Designing a minibinder for a FluMu N-terminal domain-containing protein

How can a small helical protein grip a surface that mixes charged side chains, exposed backbone and hydrophobic groups? That is the problem posed by this site on the Mu-like prophage FluMu N-terminal domain-containing protein of Mizugakiibacter sediminis.

Target: MPLQTLITVTAKRDGFRRAGRAWSTAPTTVPADAFDTDQLAALHREPMLVVEERQAEAPEGDAEPVKAEAPEGNTKSAKKAGK

Starting binder, 94 residues: SELSPRARARAARFIRRAARRLGYPLSEDDIENLVSAWRLLLLYLAGEADGGSEAAYARYFSPAQLGLFFDLRAYYSPRYPELMREIEREVARQ

All structures and binding effects here are computed predictions, with no experimental measurement behind them. Mutations are always in the binder, and each variant is made from and compared with the reference, the best design so far.

1. Q: Does Asn33→Ser + Leu72→Gln + Tyr75→Glu retain, exceed or fall short of the starting design's predicted binding? A: It falls far short, with no reliable placement on the target. In the reference, Asn33 in helix 2 hydrogen-bonds to the backbone of target Arg17, while Leu72 and Tyr75 in helix 4 cover target Phe16. Losing either interaction could be responsible.

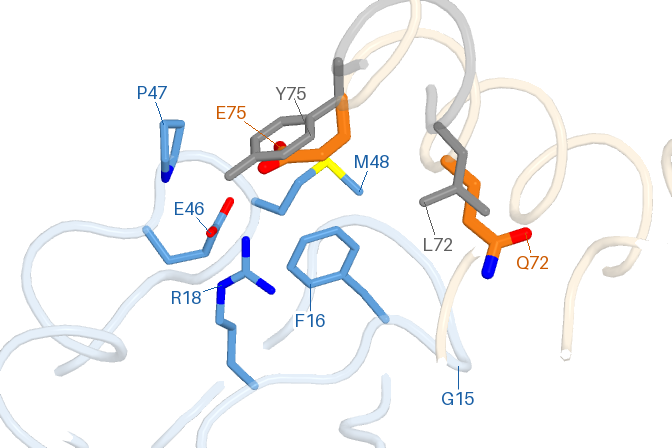
Tyr75→Glu + Leu72→Gln overlaid on the reference pose near target Phe16 and Glu46, with old side chains gray, new ones orange and target residues blue. Only one of the repeated predictions is pictured each time, with dashes for its possible hydrogen bonds; the text follows the consensus of the predictions, so the two can differ.

2. Q: I only have budget for variants predicted to bind better. Does Ser27→Asp + Ala64→Gly + Leu68→Glu qualify? A: It qualifies and becomes the reference. Loop residue 27 goes from grazing target Arg18 to forming a salt bridge with it. Loop residue 64 and helix 4 residue 68 leave target Arg13, Glu68 brushes target Asp14, and binder Tyr75 loses its hydrogen bond to Arg18. The new charge pair may explain the gain, but it is not tested alone.

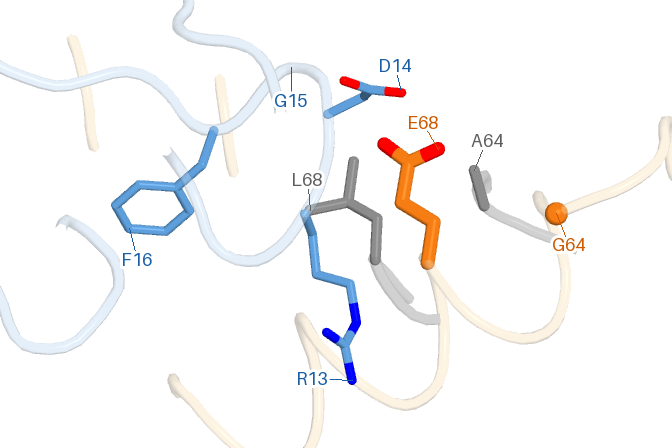
Leu68→Glu + Ala64→Gly near target Arg13 and Asp14.

3. Q: Does Asp29→Gln + Asp71→Tyr + Tyr76→Ile undermine what the reference does well? A: Yes, predicted binding drops sharply, and no dependable complex emerges. Asp29 in helix 2 and Asp71 in helix 4 ordinarily pair with target Arg17 and Arg13, respectively, while Tyr76 only skims the target. Removing two salt bridges is a plausible cause.

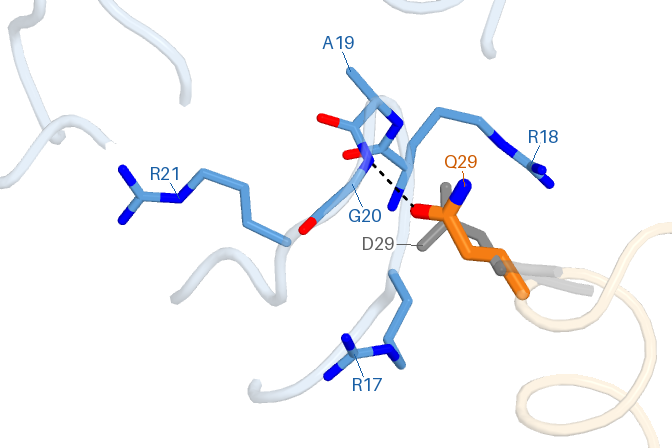
Asp29→Gln near target Arg17, Ala19 and Gly20.

4. Q: Does Asn33→Glu strengthen the binder's hold on the target? A: No, modelled binding gets much weaker, and the placement becomes uncertain. Asn33 fits against target Phe16 and Arg17 while bonding to the latter's backbone. Glutamate is longer and lacks the amide's hydrogen-bond donor, so it probably cannot reproduce that fit.

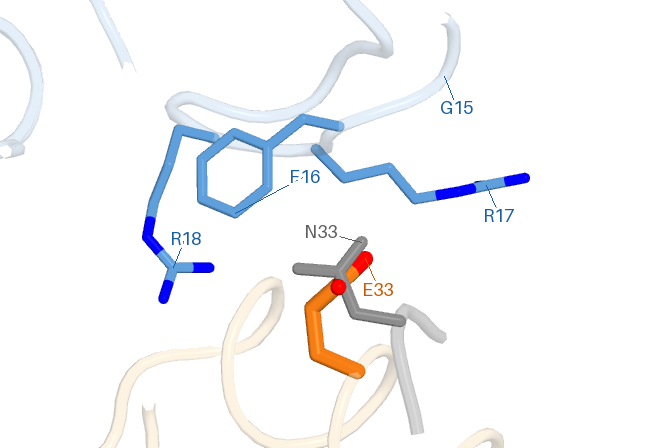
Asn33→Glu near target Phe16 and Arg17.

5. Q: Does Asp29→Ala + Asn33→His + Tyr76→Gln match, exceed or trail the reference in predicted binding? A: It trails badly, without a convincing docked position. Besides replacing Asn33, it removes the Asp29 carboxylate, which pairs with target Arg17 at a position that also hydrogen-bonds to the backbone of target Ala19 and Gly20.

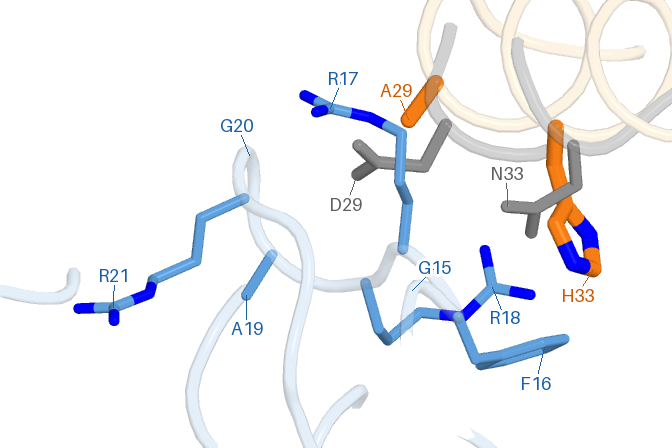
Asp29→Ala + Asn33→His overlaid on the reference pose near target Phe16 through Gly20.

6. Q: If only predicted improvements earn a place, does Ser36→Glu qualify? A: It doesn't; computed binding is about flat, and Ser36 stays. Neither side chain at this helix 2 position steadily touches the target, so the added charge apparently finds no partner.

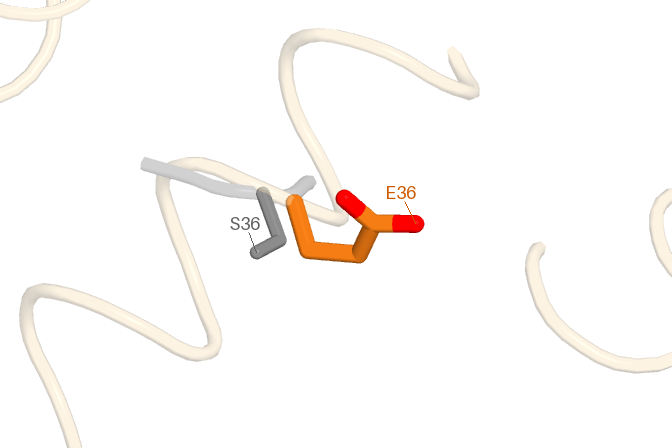
Ser36→Glu, with no target residue close enough to draw.

7. Q: Does Gln65→Glu undermine the reference's predicted binding? A: No, it keeps pace, though it is not adopted. This helix 4 position makes no lasting target contact before or after, which probably explains the indifference.

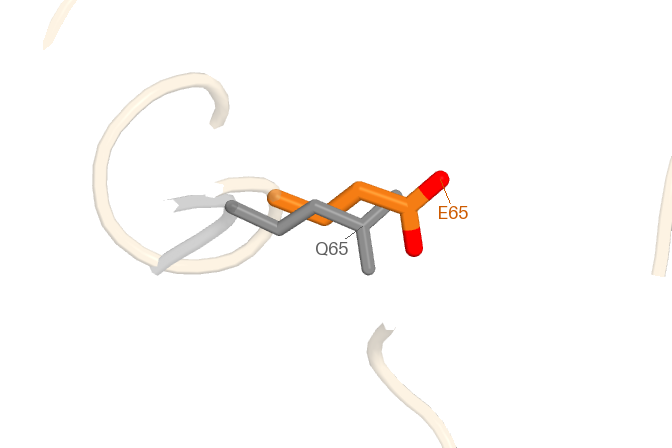
Gln65→Glu, with no target residue within drawing range.

8. Q: Does Tyr75→Arg strengthen the binder's grip? A: Yes, predicted binding improves, making this the reference. Arginine still lies against target Phe16 and Met48, adds target Pro47, and exchanges a hydrogen bond with target Glu46 for a salt bridge. Elsewhere, binder Asp71 gains a salt bridge to target Lys12, and binder Glu68 settles against target Arg13. These gains seem to outweigh placing a positive charge near target Arg18.

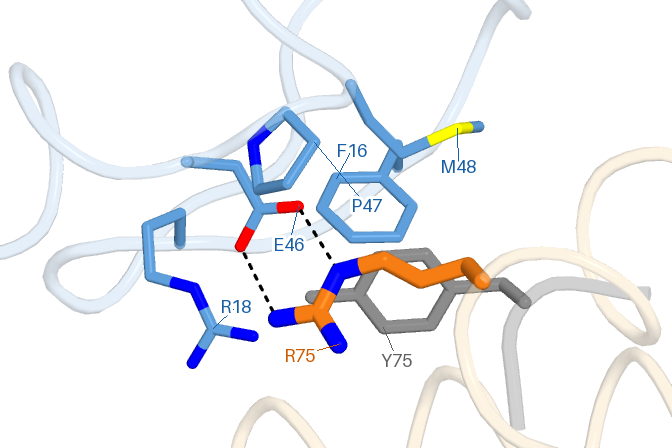
Tyr75→Arg among target Phe16, Arg18, Glu46, Pro47 and Met48.

9. Q: Does Asn33→Ile retain, exceed or fall short of the reference's modelled binding? A: It falls far short, and its position on the target is unresolved. The branched hydrocarbon cannot hydrogen-bond to the backbone of target Arg17, a likely reason.

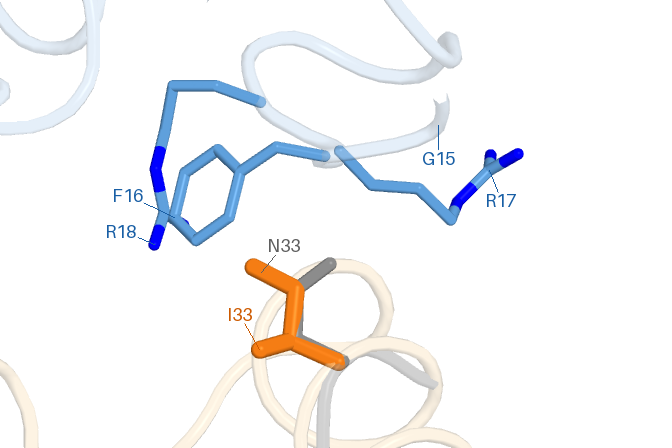
Asn33→Ile overlaid on the reference pose near target Phe16 and Arg17.

10. Q: My budget covers only improvements. Does Asp71→Asn qualify? A: It doesn't; predicted binding goes down. The salt bridges to target Lys12 and Arg13 give way to a faint contact with target Met48, although binder Leu72 now reaches Arg13. Since asparagine is nearly the same size as aspartate, charge appears to be what matters.

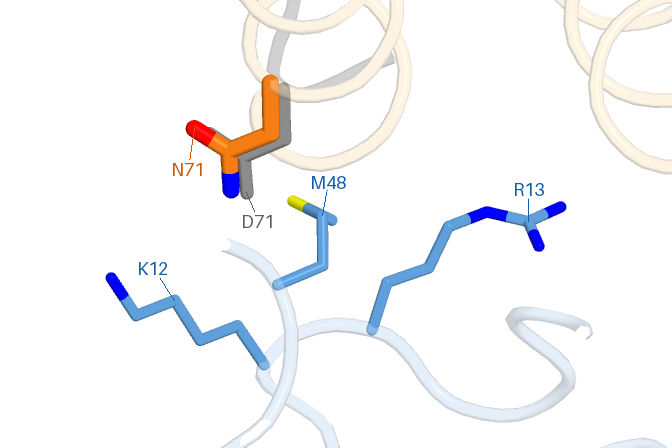
Asp71→Asn near target Lys12, Arg13 and Met48.

11. Q: Does Val35→Leu + Gly52→Ser + Arg75→Tyr undermine the reference? A: Yes, predicted binding suffers greatly. Tyrosine returns to a hydrogen bond with target Glu46, and binder Asp71 loses target Lys12, reversing gains from variant 8. Positions 35 in helix 2 and 52 in a loop stay off the interface, so contacts cannot explain any cost they add.

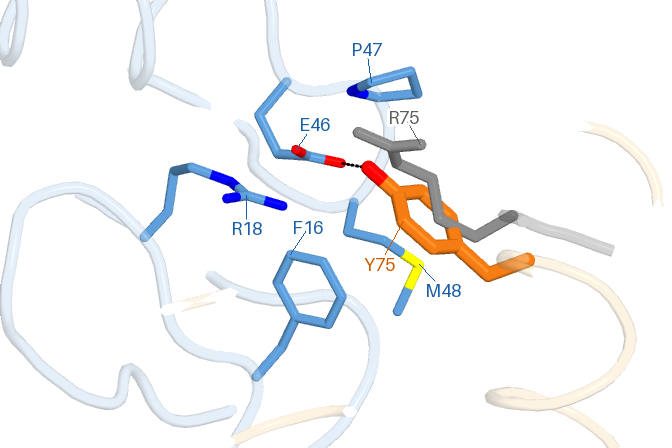
Arg75→Tyr near target Phe16, Glu46 and Met48.

12. Q: Does Asn33→Leu tighten the binder's hold? A: No, expected binding is far weaker, with no trustworthy bound arrangement. Leucine roughly mimics asparagine's shape without its polarity, suggesting that filling the space beside target Phe16 cannot replace the backbone hydrogen bond.

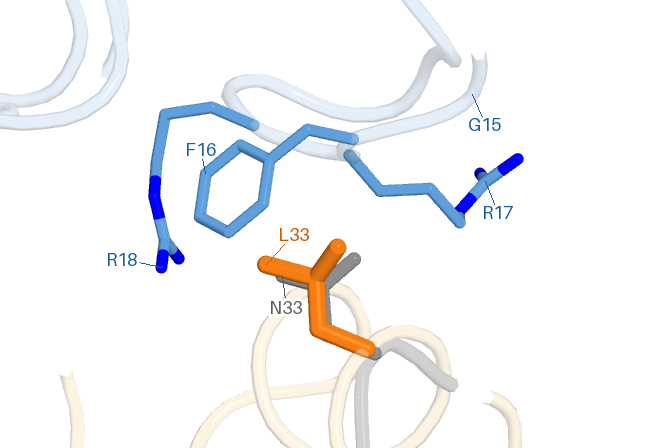
Asn33→Leu overlaid on the reference pose near target Phe16 and Arg17.

13. Q: Does Asp30→Glu match, exceed or fall below the reference's predicted binding? A: It falls far below. This helix 2 residue keeps its salt bridge to target Arg18 and adds packing there, while binder Asp71 gains contact with target Met48. The contacts do not explain the loss.

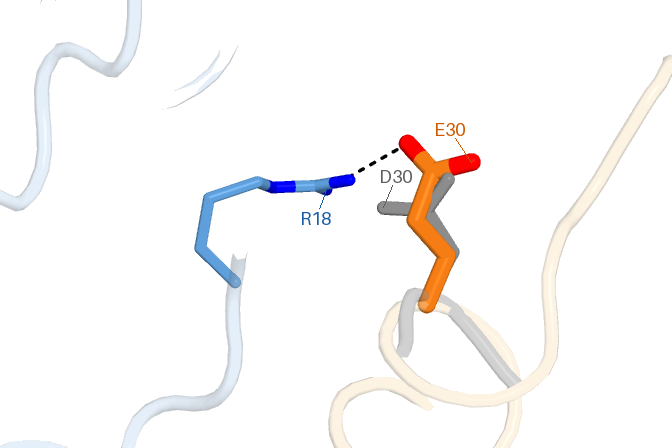
Asp30→Glu beside target Arg18.

14. Q: With funds only for better binders, does Asp29→Arg + Asn33→Tyr + Arg75→Glu qualify? A: It doesn't; computed binding plunges, leaving no credible complex. In the reference arrangement, Arg29 would face target Arg17 and Glu75 would face target Glu46. Both attractions would likely become repulsions, on top of the loss of Asn33.

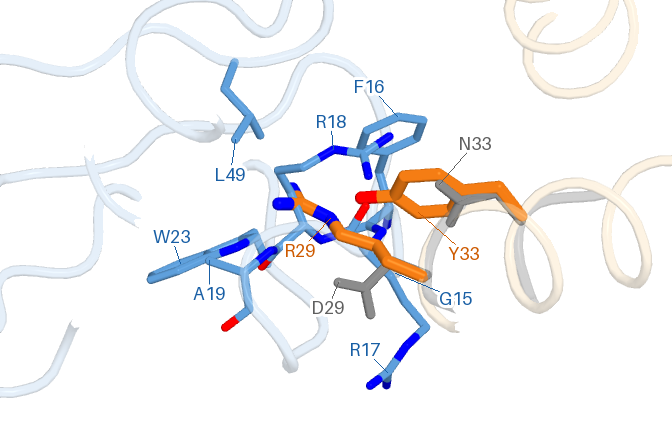
Asp29→Arg + Asn33→Tyr overlaid on the reference pose near target Phe16, Arg17 and Arg18.

15. Q: Does Arg75→Leu undermine what the reference achieves? A: Yes, predicted binding is much poorer. Leucine still rests on target Phe16 and Met48 but loses target Pro47 and the salt bridge to Glu46. Hydrophobic contact alone seems insufficient here.

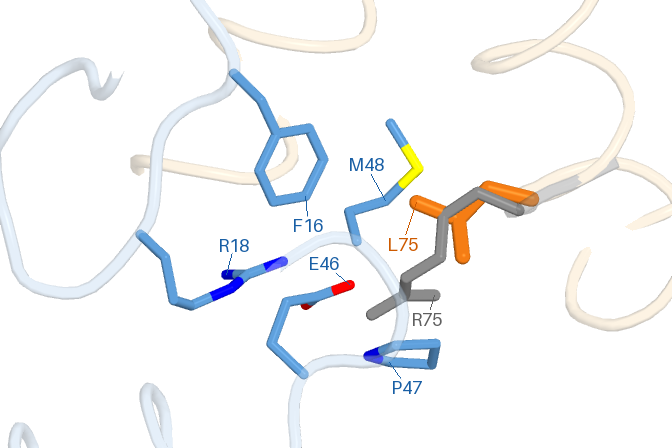
Arg75→Leu near target Phe16, Glu46 and Met48.

16. Q: Does Asp27→Glu + Asp30→Gln + Glu68→Pro strengthen binding? A: No, it is predicted to be far weaker. Glu27 keeps a salt bridge to target Arg18, Gln30 only leans on it, and Pro68 leaves target Arg13, perhaps distorting helix 4. The binder shifts, and its Asp71 loses the bridge to target Lys12 and its packing against Arg13. New hydrogen bonds from binder Ser36 and the Tyr60 backbone to Arg13, and contact between binder Pro63 and target Pro47, apparently fail to compensate.

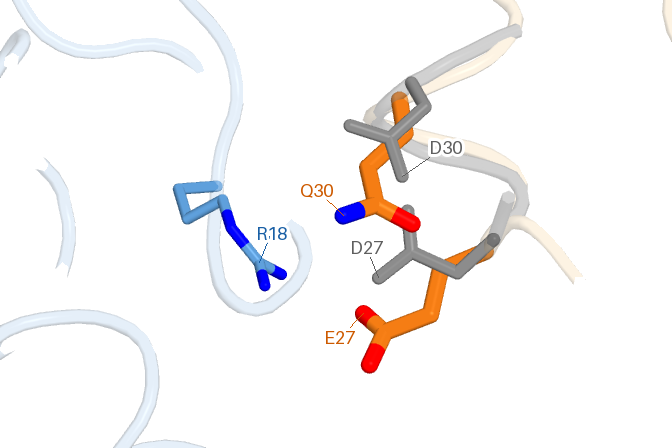
Asp27→Glu + Asp30→Gln beside target Arg18.

17. Q: Does Asp29→Ser + Asn33→Phe + Arg75→Glu retain, exceed or fall short of the reference's computed binding? A: It falls far short and cannot be placed reliably. Both residues that bond to the target backbone are replaced, and an acid would face target Glu46. Their separate costs are unknown.

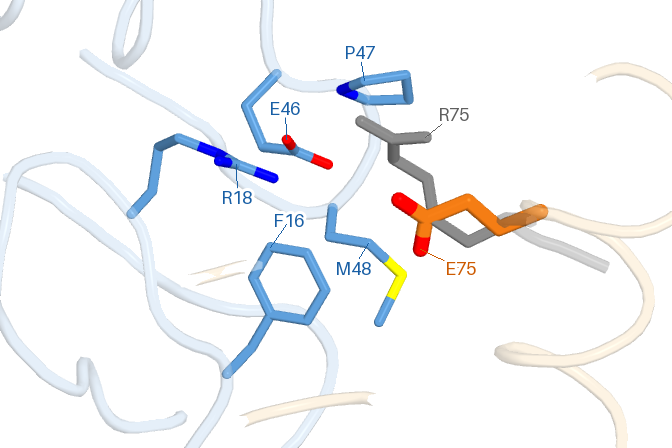
Arg75→Glu overlaid on the reference pose near target Phe16, Arg18 and Glu46.

18. Q: If I can afford only improvements, does Glu68→Lys + Leu72→Phe + Arg75→Gln qualify? A: It doesn't; predicted binding drops steeply. Lys68 adds a hydrogen bond to the backbone of target Asp14, and Phe72 reaches target Met48. However, Gln75 loses target Pro47 and only hydrogen-bonds to Glu46, while binder Asp71 loses packing against target Lys12. The missing salt bridge and a positive charge beside target Arg13 may outweigh the additions.

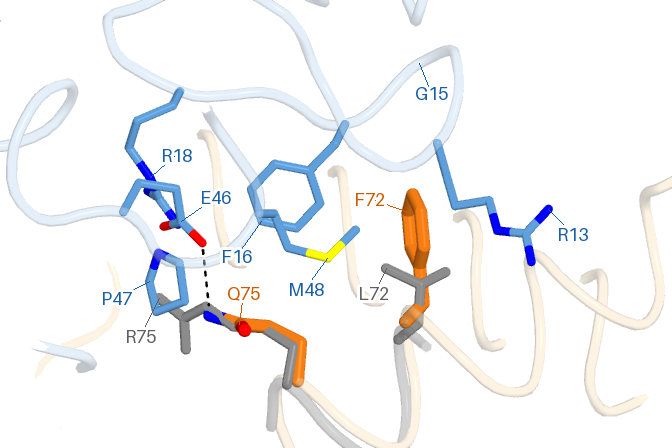
Arg75→Gln + Leu72→Phe near target Phe16, Glu46 and Met48.

19. Q: Does Asp29→Val + Glu32→Gln + Asn33→Arg undermine the reference? A: Yes, modelled binding deteriorates severely, with no well-defined complex. All three helix 2 residues ordinarily touch target Arg17. Removing two acids and adding a base probably repels it while disrupting the backbone hydrogen bonds.

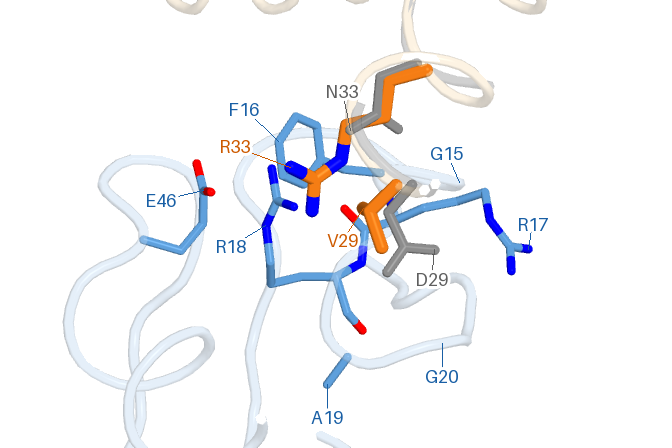
Asp29→Val + Asn33→Arg overlaid on the reference pose near target Phe16 through Gly20.

The best design is variant 8, which carries Ser27→Asp + Ala64→Gly + Leu68→Glu + Tyr75→Arg and is predicted to bind far better than the start, with a confidently modelled interface.

Final binder: SELSPRARARAARFIRRAARRLGYPLDEDDIENLVSAWRLLLLYLAGEADGGSEAAYARYFSPGQLGEFFDLRARYSPRYPELMREIEREVARQ

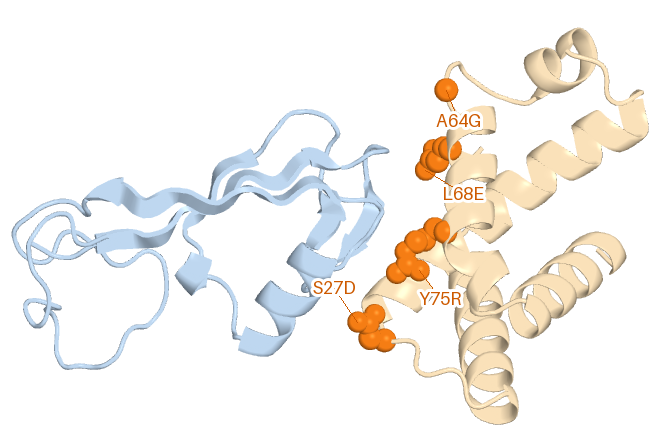
The final complex, with the target pale blue, the binder pale orange and side chains that differ from the start as orange spheres.

The predictions favor acids placed directly against the target's basic residues: binder Asp27 and Asp30 at Arg18, Asp29 at Arg17, and Asp71 at Lys12 and Arg13. Asp27 and Asp29 are never changed alone, so their importance is inferred. Binder Glu32 and Glu68 add packing against target Arg17 and Arg13, whereas acids added away from the contacts bring no predicted benefit.

They also favor a small amide, Asn33, bonded to the target backbone. Binder Leu72 and Arg75 cover target Phe16, with Arg75 offering both a long chain for packing and a positive tip for target Glu46. The changes to avoid, on these predictions, are replacing Asn33, lengthening Asp30, neutralizing Asp71 and removing the positive charge at position 75.